# Design review: a three-helix-face minibinder against a PadR family regulator

The target is a PadR family transcriptional regulator from Leuconostoc, a member of a family of bacterial DNA-binding proteins; the sequence here may be one domain of it.

Target sequence: MSKLNTQLLKGTLEGAMLLIISREELYGYVLNQRLQESGFDTVSDGTIYPALQKLQREGYIVGEMRKSPEGPARKYFKITAEGRTYLQLFIETWSRLKQNMEGLIDENQRRYWGK

The binder is a 74-residue minibinder, and the review starts from this design.

Starting design: SLDEYYKSMSEEDPADLVAWRWDALKKKYGGLGYEPMLKLLDVMEERNIKLFGEKHEETVKEAMKEIREWLKNQ

Predicted complex (target, then binder):
């Protein structure tokens, strides 16, 4: 993973995880699968697991051990009310950042490639 | 290392961490068949006990028992 990719990913991974968990209750391995399906295919278990623990410690998700037909009991996560509030802030902040960056990129393309 | 990382995190939820390590092992080696998988589980249990420490040994063994029970019924 490039240094630039790692730096950009660091700012968005928790938001992506909360978006996924907000839609369904799932355990960490399934979350990893969902992230890969969404294009986060360079994120390792060594990155995802700590981020899950951080989200739990901050109160944005809660985990509950449940029986699993696929082997041992697993911790299923669901988003908390605090997590939904944080997720809304993330979505608004991301939308503004995206708009700002697209504007700058568009200006650069007109200046250098539209000539 | 990855082992050192998991050791520091084991204090939060050792049973779930064992399950996570099993999911990874199963994805990588799940096609080996029953007897080779049992041998891998013996190795995994030994490493989990060393990694998580004596105070978590009972929790690790119980999680490993669930994994072995599942494997036997496949």
């Amino acid at each position: 993973m490039s240094k630039l990719n790692t730096q950009l990913l660091k700012g968005t991974l928790e938001g992506a995880m909360l978006l996924i968990i907000s839609r369904e209750e799932l355990y960490g391995y399934v979350l990893n699968q969902r992230l890969q399906e969404s294009g986060f295919d360079t994120v390792s278990d060594g990155t995802i697991y700590p981020a899950l623990q951080k989200l739990q410690r901050e109160g944005y998700i809660v985990g509950e051990m449940r029986k699993s037909p696929e082997g041992p009991a697993r911790k299923y996560f669901k988003i908390t009310a605090e997590g939904r509030t944080y997720l809304q802030l993330f979505i608004e902040t991301w939308s503004r950042l995206k708009q700002n960056m697209e504007g700058l990129i568009d200006e650069n393309q007109r200046r250098y490639w539209g000539k | 290392s990855l082992d050192e990382y998991y050791k520091s995190m084991s204090e939060e939820d050792p049973a779930d961490l064992v399950a996570w390590r099993w999911d990874a092992l199963k994805k990588k080696y799940g096609g080996l068949g029953y007897e080779p998988m049992l041998k891998l589980l013996d190795v995994m249990e030994e490493r989990n006990i060393k990694l998580f420490g004596e105070k978590h040994e009972e929790t690790v063994k119980e999680a490993m028992k669930e994994i072995r029970e599942w494997l036997k019924n496949q």

All structures here are computed, and every outcome is a predicted change in binding, not a measured one.

The site on the target combines three surfaces. Helical residues G28, Y29, N32, D45, I48, Y49 and Q53 form a partly aromatic surface. Strand residues M65, R74 and K75 add positive charge. The loop from P69 to A73 supplies a proline, P72, and an acid, E70.

The binder meets this site mostly through helix 2. In the starting design W20 sits against G28, D45, I48, Y49 and L52, while D13 and D16 reach K75 and D23 pairs with R74. Helix 1 and the loop after it add Y5 and M9 near P50, Y49 and Q53. Helix 4 covers the P72 loop with E66, I67 and W70. Each variant below is built on the running best, the best design so far.

1. This variant carries K27->E, late in binder helix 2, and I67->V, in helix 4. It scores about level with the running best, which stays as it is. K27 lies against target Y29; E27 does too and adds an H-bond to it. V67 keeps I67's contact with P72. Y29 can probably accept either charge as a neighbor, since its own side chain is polar but uncharged.

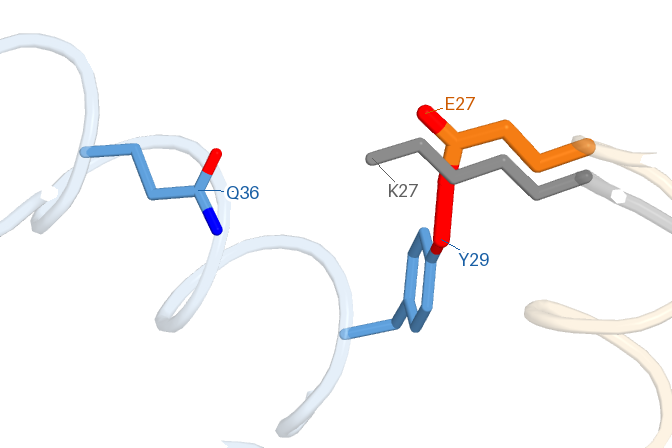
Binder edit K27->E beside target Y29 and Q36, with the old side chain gray, the new one orange and the target blue. These views use one predicted model apiece and draw its polar contacts as dashes; only those that persist from model to model count as bonds in the text.

2. Three edits come together: E12->H and W20->V in helix 2, and W70->I in helix 4. The variant scores below the running best and is not carried forward. E12 had paired with target R57, W20 had covered the helical surface, and W70 had rested on E70 and G71 with an H-bond to the backbone of P69. The model gives no reliable placement for the replacements. Loss of aromatic area at 20 and 70 is a plausible reason, but the edits are not separated.

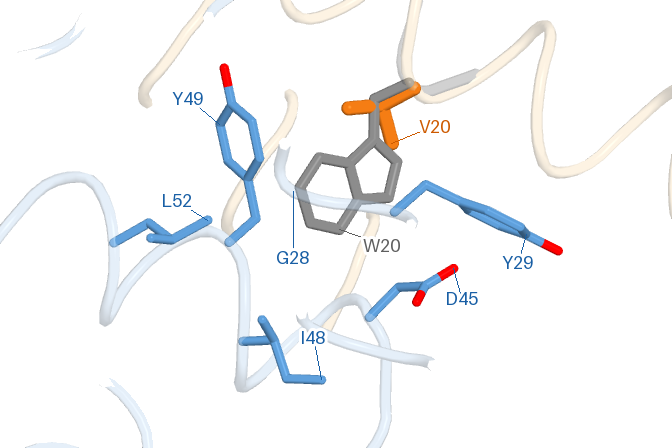
Binder edit W20->V, laid onto the earlier design's pose, with target G28, Y29, D45, I48, Y49 and L52.

3. The edits are L2->R in helix 1, and A63->V and W70->Y in helix 4. Predicted affinity increases, and this variant becomes the running best. V63 now rests on target P72, which A63 only grazed. Y70 stays against E70 and G71 but gives up W70's H-bond to the backbone of P69. R2 has no lasting contact. The larger nonpolar side chain at 63 may help beside a proline, though no variant isolates it.

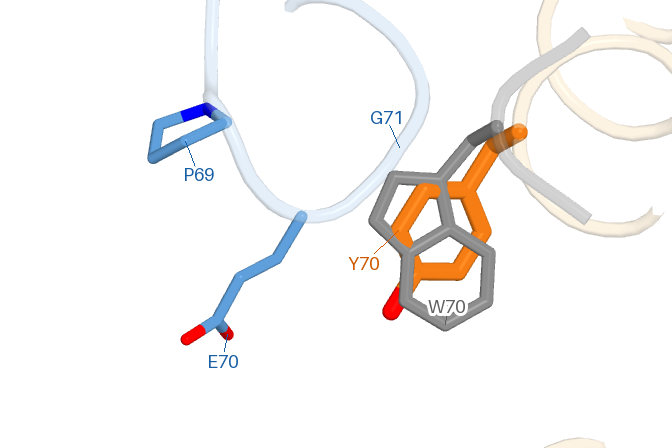
Binder edit W70->Y beside target P69, E70 and G71.

4. W20->M in helix 2 is combined with R47->E in helix 3 and E62->K in helix 4. The result is a predicted loss, so the running best stands. W20 had touched G28, Y29, D45, I48 and Y49; M20 keeps only D45 and Y49. Neither charge swap meets the target. M9 also loses its contacts with Y49 and P50. Methionine's narrower, non-aromatic side chain probably covers this surface less well.

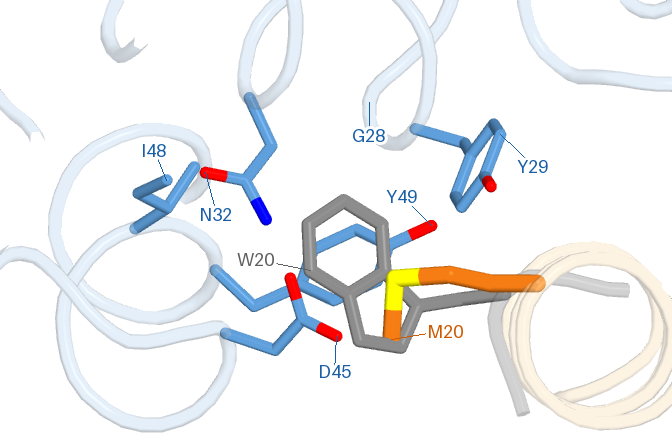
Binder edit W20->M, made with R47->E and E62->K, beside target G28, Y29, N32, D45, I48 and Y49.

5. Here W20->M is paired with R47->E alone, leaving E62 in place. The variant again scores below the running best and is dropped. The predicted pose is too uncertain to read new contacts from. Since R47 had no lasting contact with the target, the lost tryptophan is the likelier cause, but this pair cannot prove it.

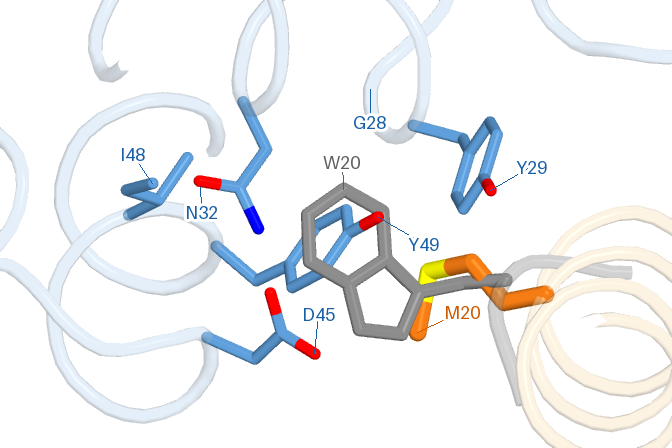
Binder edit W20->M, made with R47->E, beside target G28, Y29, N32, D45, I48 and Y49.

6. W20->M now comes with E46->K, a charge reversal in helix 3. Predicted affinity decreases, and the running best is unchanged. E46 does not meet the target, and the new pose is once more unreliable. Three variants with different companions share W20->M and all score lower, which makes the loss of the aromatic ring the most economical explanation.

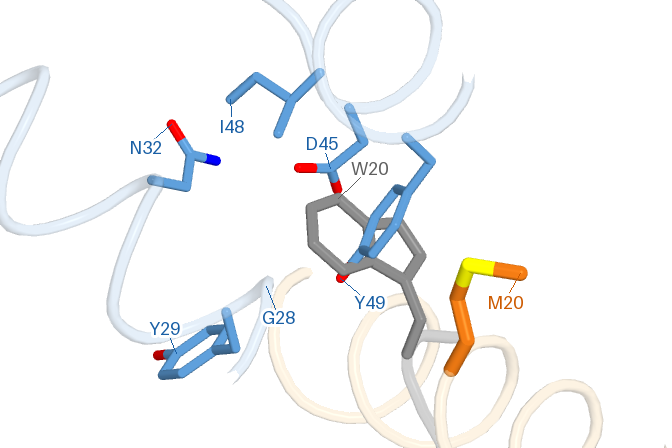
Binder edit W20->M, made with E46->K, beside target G28, Y29, N32, D45, I48 and Y49.

7. A19->Y, in helix 2, is joined by Y70->Q in helix 4. The variant scores far below the running best and is set aside. A19 is a small residue against target P72, and Y70 lies on E70 and G71. No trustworthy pose shows where the new side chains go. Tyrosine may simply be too bulky for the space alanine fills, but the loss of the ring at 70 could matter as much.

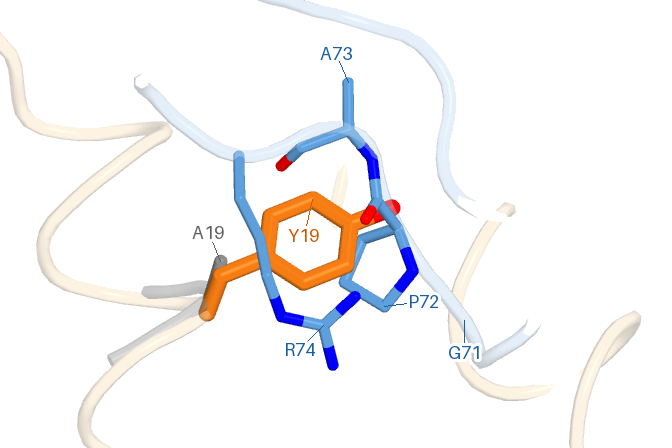
Binder edit A19->Y, laid onto the earlier design's pose, with target G71, P72, A73 and R74.

8. All three edits fall in helix 2: A15->Y, W22->L and D23->W. There is a large predicted loss, and the running best remains. A15 had only slight contact with M65, W22 had covered P72, and D23 had touched Y29 while pairing with R74. The new contacts cannot be read with confidence. Replacing D23 removes a negative charge that faces a positive one, a likely part of the cost, though its share is unknown.

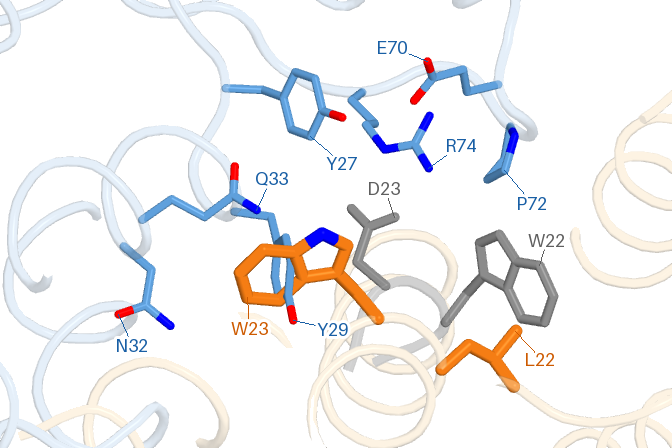
Binder edits W22->L and D23->W, laid onto the earlier design's pose, with target Y27, Y29, N32, Q33, E70, P72 and R74.

9. D16->N in helix 2 is combined with Y70->W, which restores the starting residue in helix 4. The variant scores below the running best and is not kept. N16 still H-bonds to the backbone of K75 but loses D16's H-bond to Y49. W70 regains its H-bond to the backbone of P69, evidently not enough to offset the rest. Asparagine is neutral, so weaker attraction to K75 is a reasonable inference.

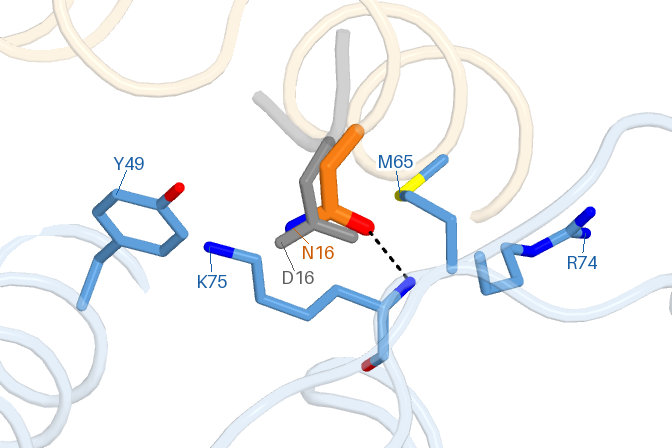
Binder edit D16->N beside target Y49, M65, R74 and K75.

10. The edits are P14->V, near the start of helix 2, and L51->Q in helix 3. The variant scores far above the running best and replaces it. Neither position touches the target before or after. Elsewhere, R2 gains an H-bond to the backbone of G46, and Y5 gains contact with P50 and an H-bond to Q53, while M9 gives up P50 and Q53. These shifts accompany the gain, but the contacts do not explain how the two edits produce it.

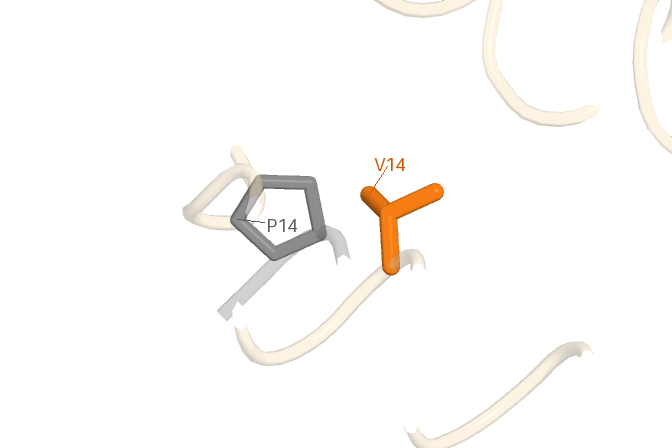
Binder edit P14->V, with no target residue close enough to be drawn.

11. Y5->M and Y6->A in helix 1 are made together with A19->P in helix 2. The result is a large predicted loss, and the running best holds. M5 touches G46, Y49 and P50 but loses Y5's contact and H-bond with Q53. A6 gives up a slight contact with G46. P19 keeps A19's contacts with P72 and R74, so any harm there would more likely come from proline's poor fit within a helix.

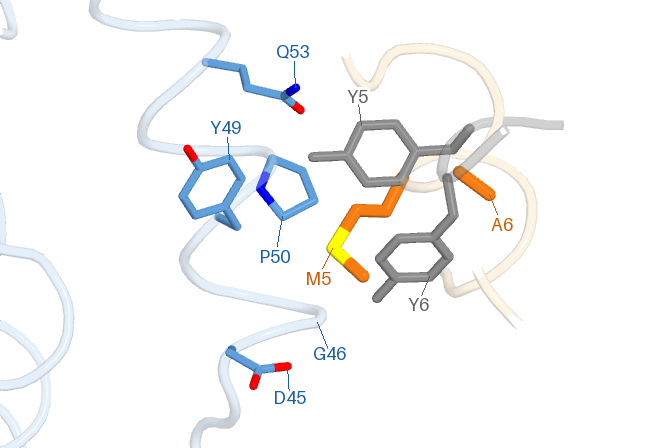
Binder edits Y5->M and Y6->A beside target D45, G46, Y49, P50 and Q53.

12. Three helix 2 edits are combined: E12->D, L17->I and A24->D. Predicted affinity decreases, and the running best is retained. D12 still lies against M65 and K75 but no longer forms E12's salt bridge with K75. I17 keeps L17's contacts with D45 and Y49, while D24 has a weaker hold on Y29 than A24. Aspartate has the same charge as glutamate on a shorter side chain, which may explain the lost pairing at 12.

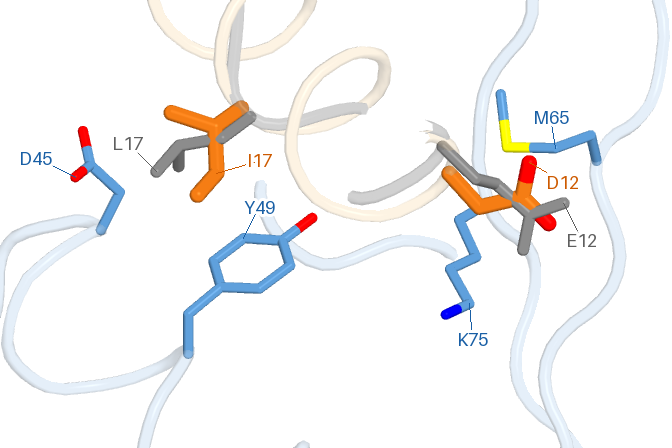
Binder edits E12->D and L17->I beside target D45, Y49, M65 and K75.

13. E11->S and D16->N both lie in helix 2. The variant scores below the running best, which is kept. E11 and S11 are both clear of the target. N16 retains its H-bonds to Y49 and to the backbone of K75, but loses contact with M65 and the wider contact with Y49. As with the earlier D16->N variant, a missing negative charge near K75 fits the decrease.

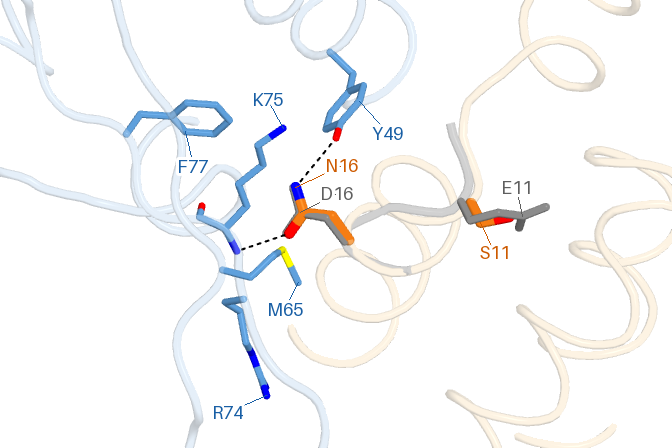
Binder edits E11->S and D16->N beside target Y49, M65, R74, K75 and F77.

14. Helix 2 takes L17->A, K26->M and K27->R. The variant falls far below the running best and goes no further. A17 keeps Y49 but loses D45. M26 leaves the target altogether, where K26 had a salt bridge with E70. R27 gains an H-bond to Y29, which does not rescue the design. An uncharged methionine cannot replace that salt bridge, a probable contributor alongside the trimmed leucine.

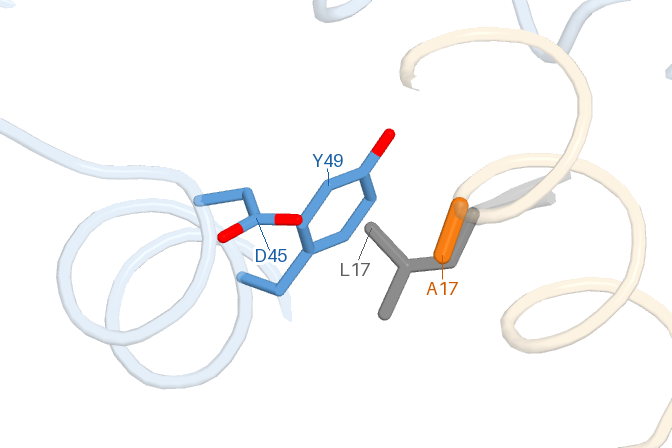
Binder edit L17->A beside target D45 and Y49.

15. Y5->Q in helix 1 accompanies W20->F and A24->I in helix 2. The outcome is a predicted loss, so the running best stays. Q5 keeps P50 but loses both contact and H-bond with Q53. F20 holds G28, Y29, N32 and D45 but misses I48 and Y49. I24 still touches Y29. Phenylalanine is aromatic but smaller than tryptophan, consistent with the reduced coverage.

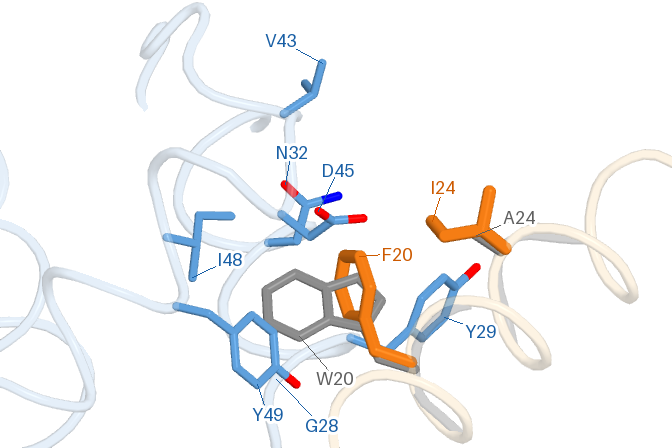
Binder edits W20->F and A24->I beside target G28, Y29, N32, V43, D45, I48 and Y49.

16. The edits are Y5->T in helix 1, M9->L in the following loop and D23->F in helix 2. The variant scores far below the running best and is not adopted. T5 keeps only P50. L9 holds Y49 and adds Q53. F23 touches E70, G71 and R74, but loses Y29 and the salt bridge with R74. A neutral ring in place of an acid beside arginine is a likely weakness, although the three edits are not separated.

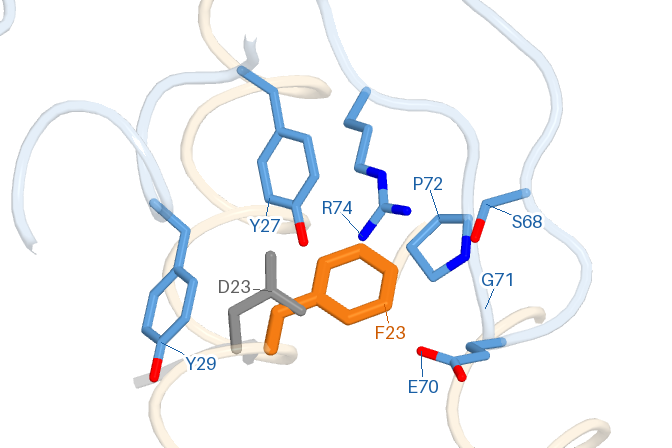
Binder edit D23->F beside target Y27, Y29, S68, E70, G71, P72 and R74.

The overall best is the design from variant 10, predicted to bind far better than the start. It differs by L2->R, P14->V, L51->Q, A63->V and W70->Y.

Final design: SRDEYYKSMSEEDVADLVAWRWDALKKKYGGLGYEPMLKLLDVMEERNIKQFGEKHEETVKEVMKEIREYLKNQ

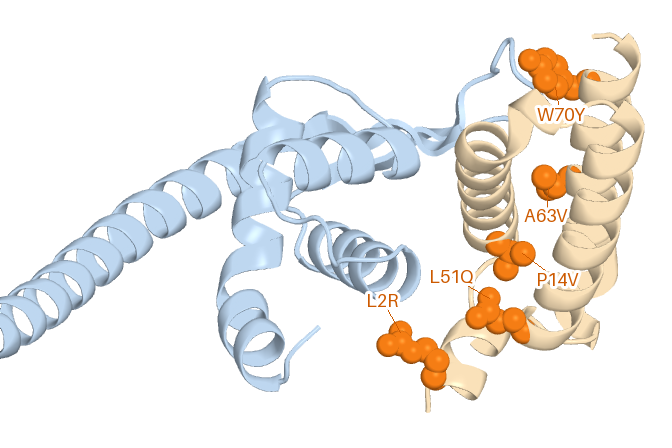
The whole final complex, with the target pale blue, the binder pale orange and the side chains changed from the start shown as orange spheres.

What this target wants, as far as the predictions go, is a broad aromatic residue at binder position 20, set against G28, Y29, N32, D45, I48 and Y49. Valine, methionine and phenylalanine there all come with lower scores, and methionine does so in three different combinations. Position 17, beside D45 and Y49, favors leucine; isoleucine and alanine both appear in losing variants, always with other edits.

The positive strand residues favor acids. D16 near K75 is the better supported case, since asparagine scores lower in two pairings. E12 and D13 also pair with K75, and D23 pairs with R74; swapping D23 for tryptophan or phenylalanine accompanies large losses. K26 is best left able to pair with E70, though its one replacement is confounded. Position 27 looks more tolerant.

Around P72, the predictions favor a small residue at 19, with tyrosine and proline best avoided, and modest nonpolar side chains at 63 and 67. Position 70 favors an aromatic residue against E70 and G71; tyrosine is in the best design, but its advantage over tryptophan is not isolated. At position 5, tyrosine joins contact with P50 to an H-bond with Q53, and methionine, glutamine and threonine all lose that H-bond in variants that score lower.

Finally, the large gain from P14->V with L51->Q shows that positions away from the interface deserve attention too, even when the contacts cannot say why.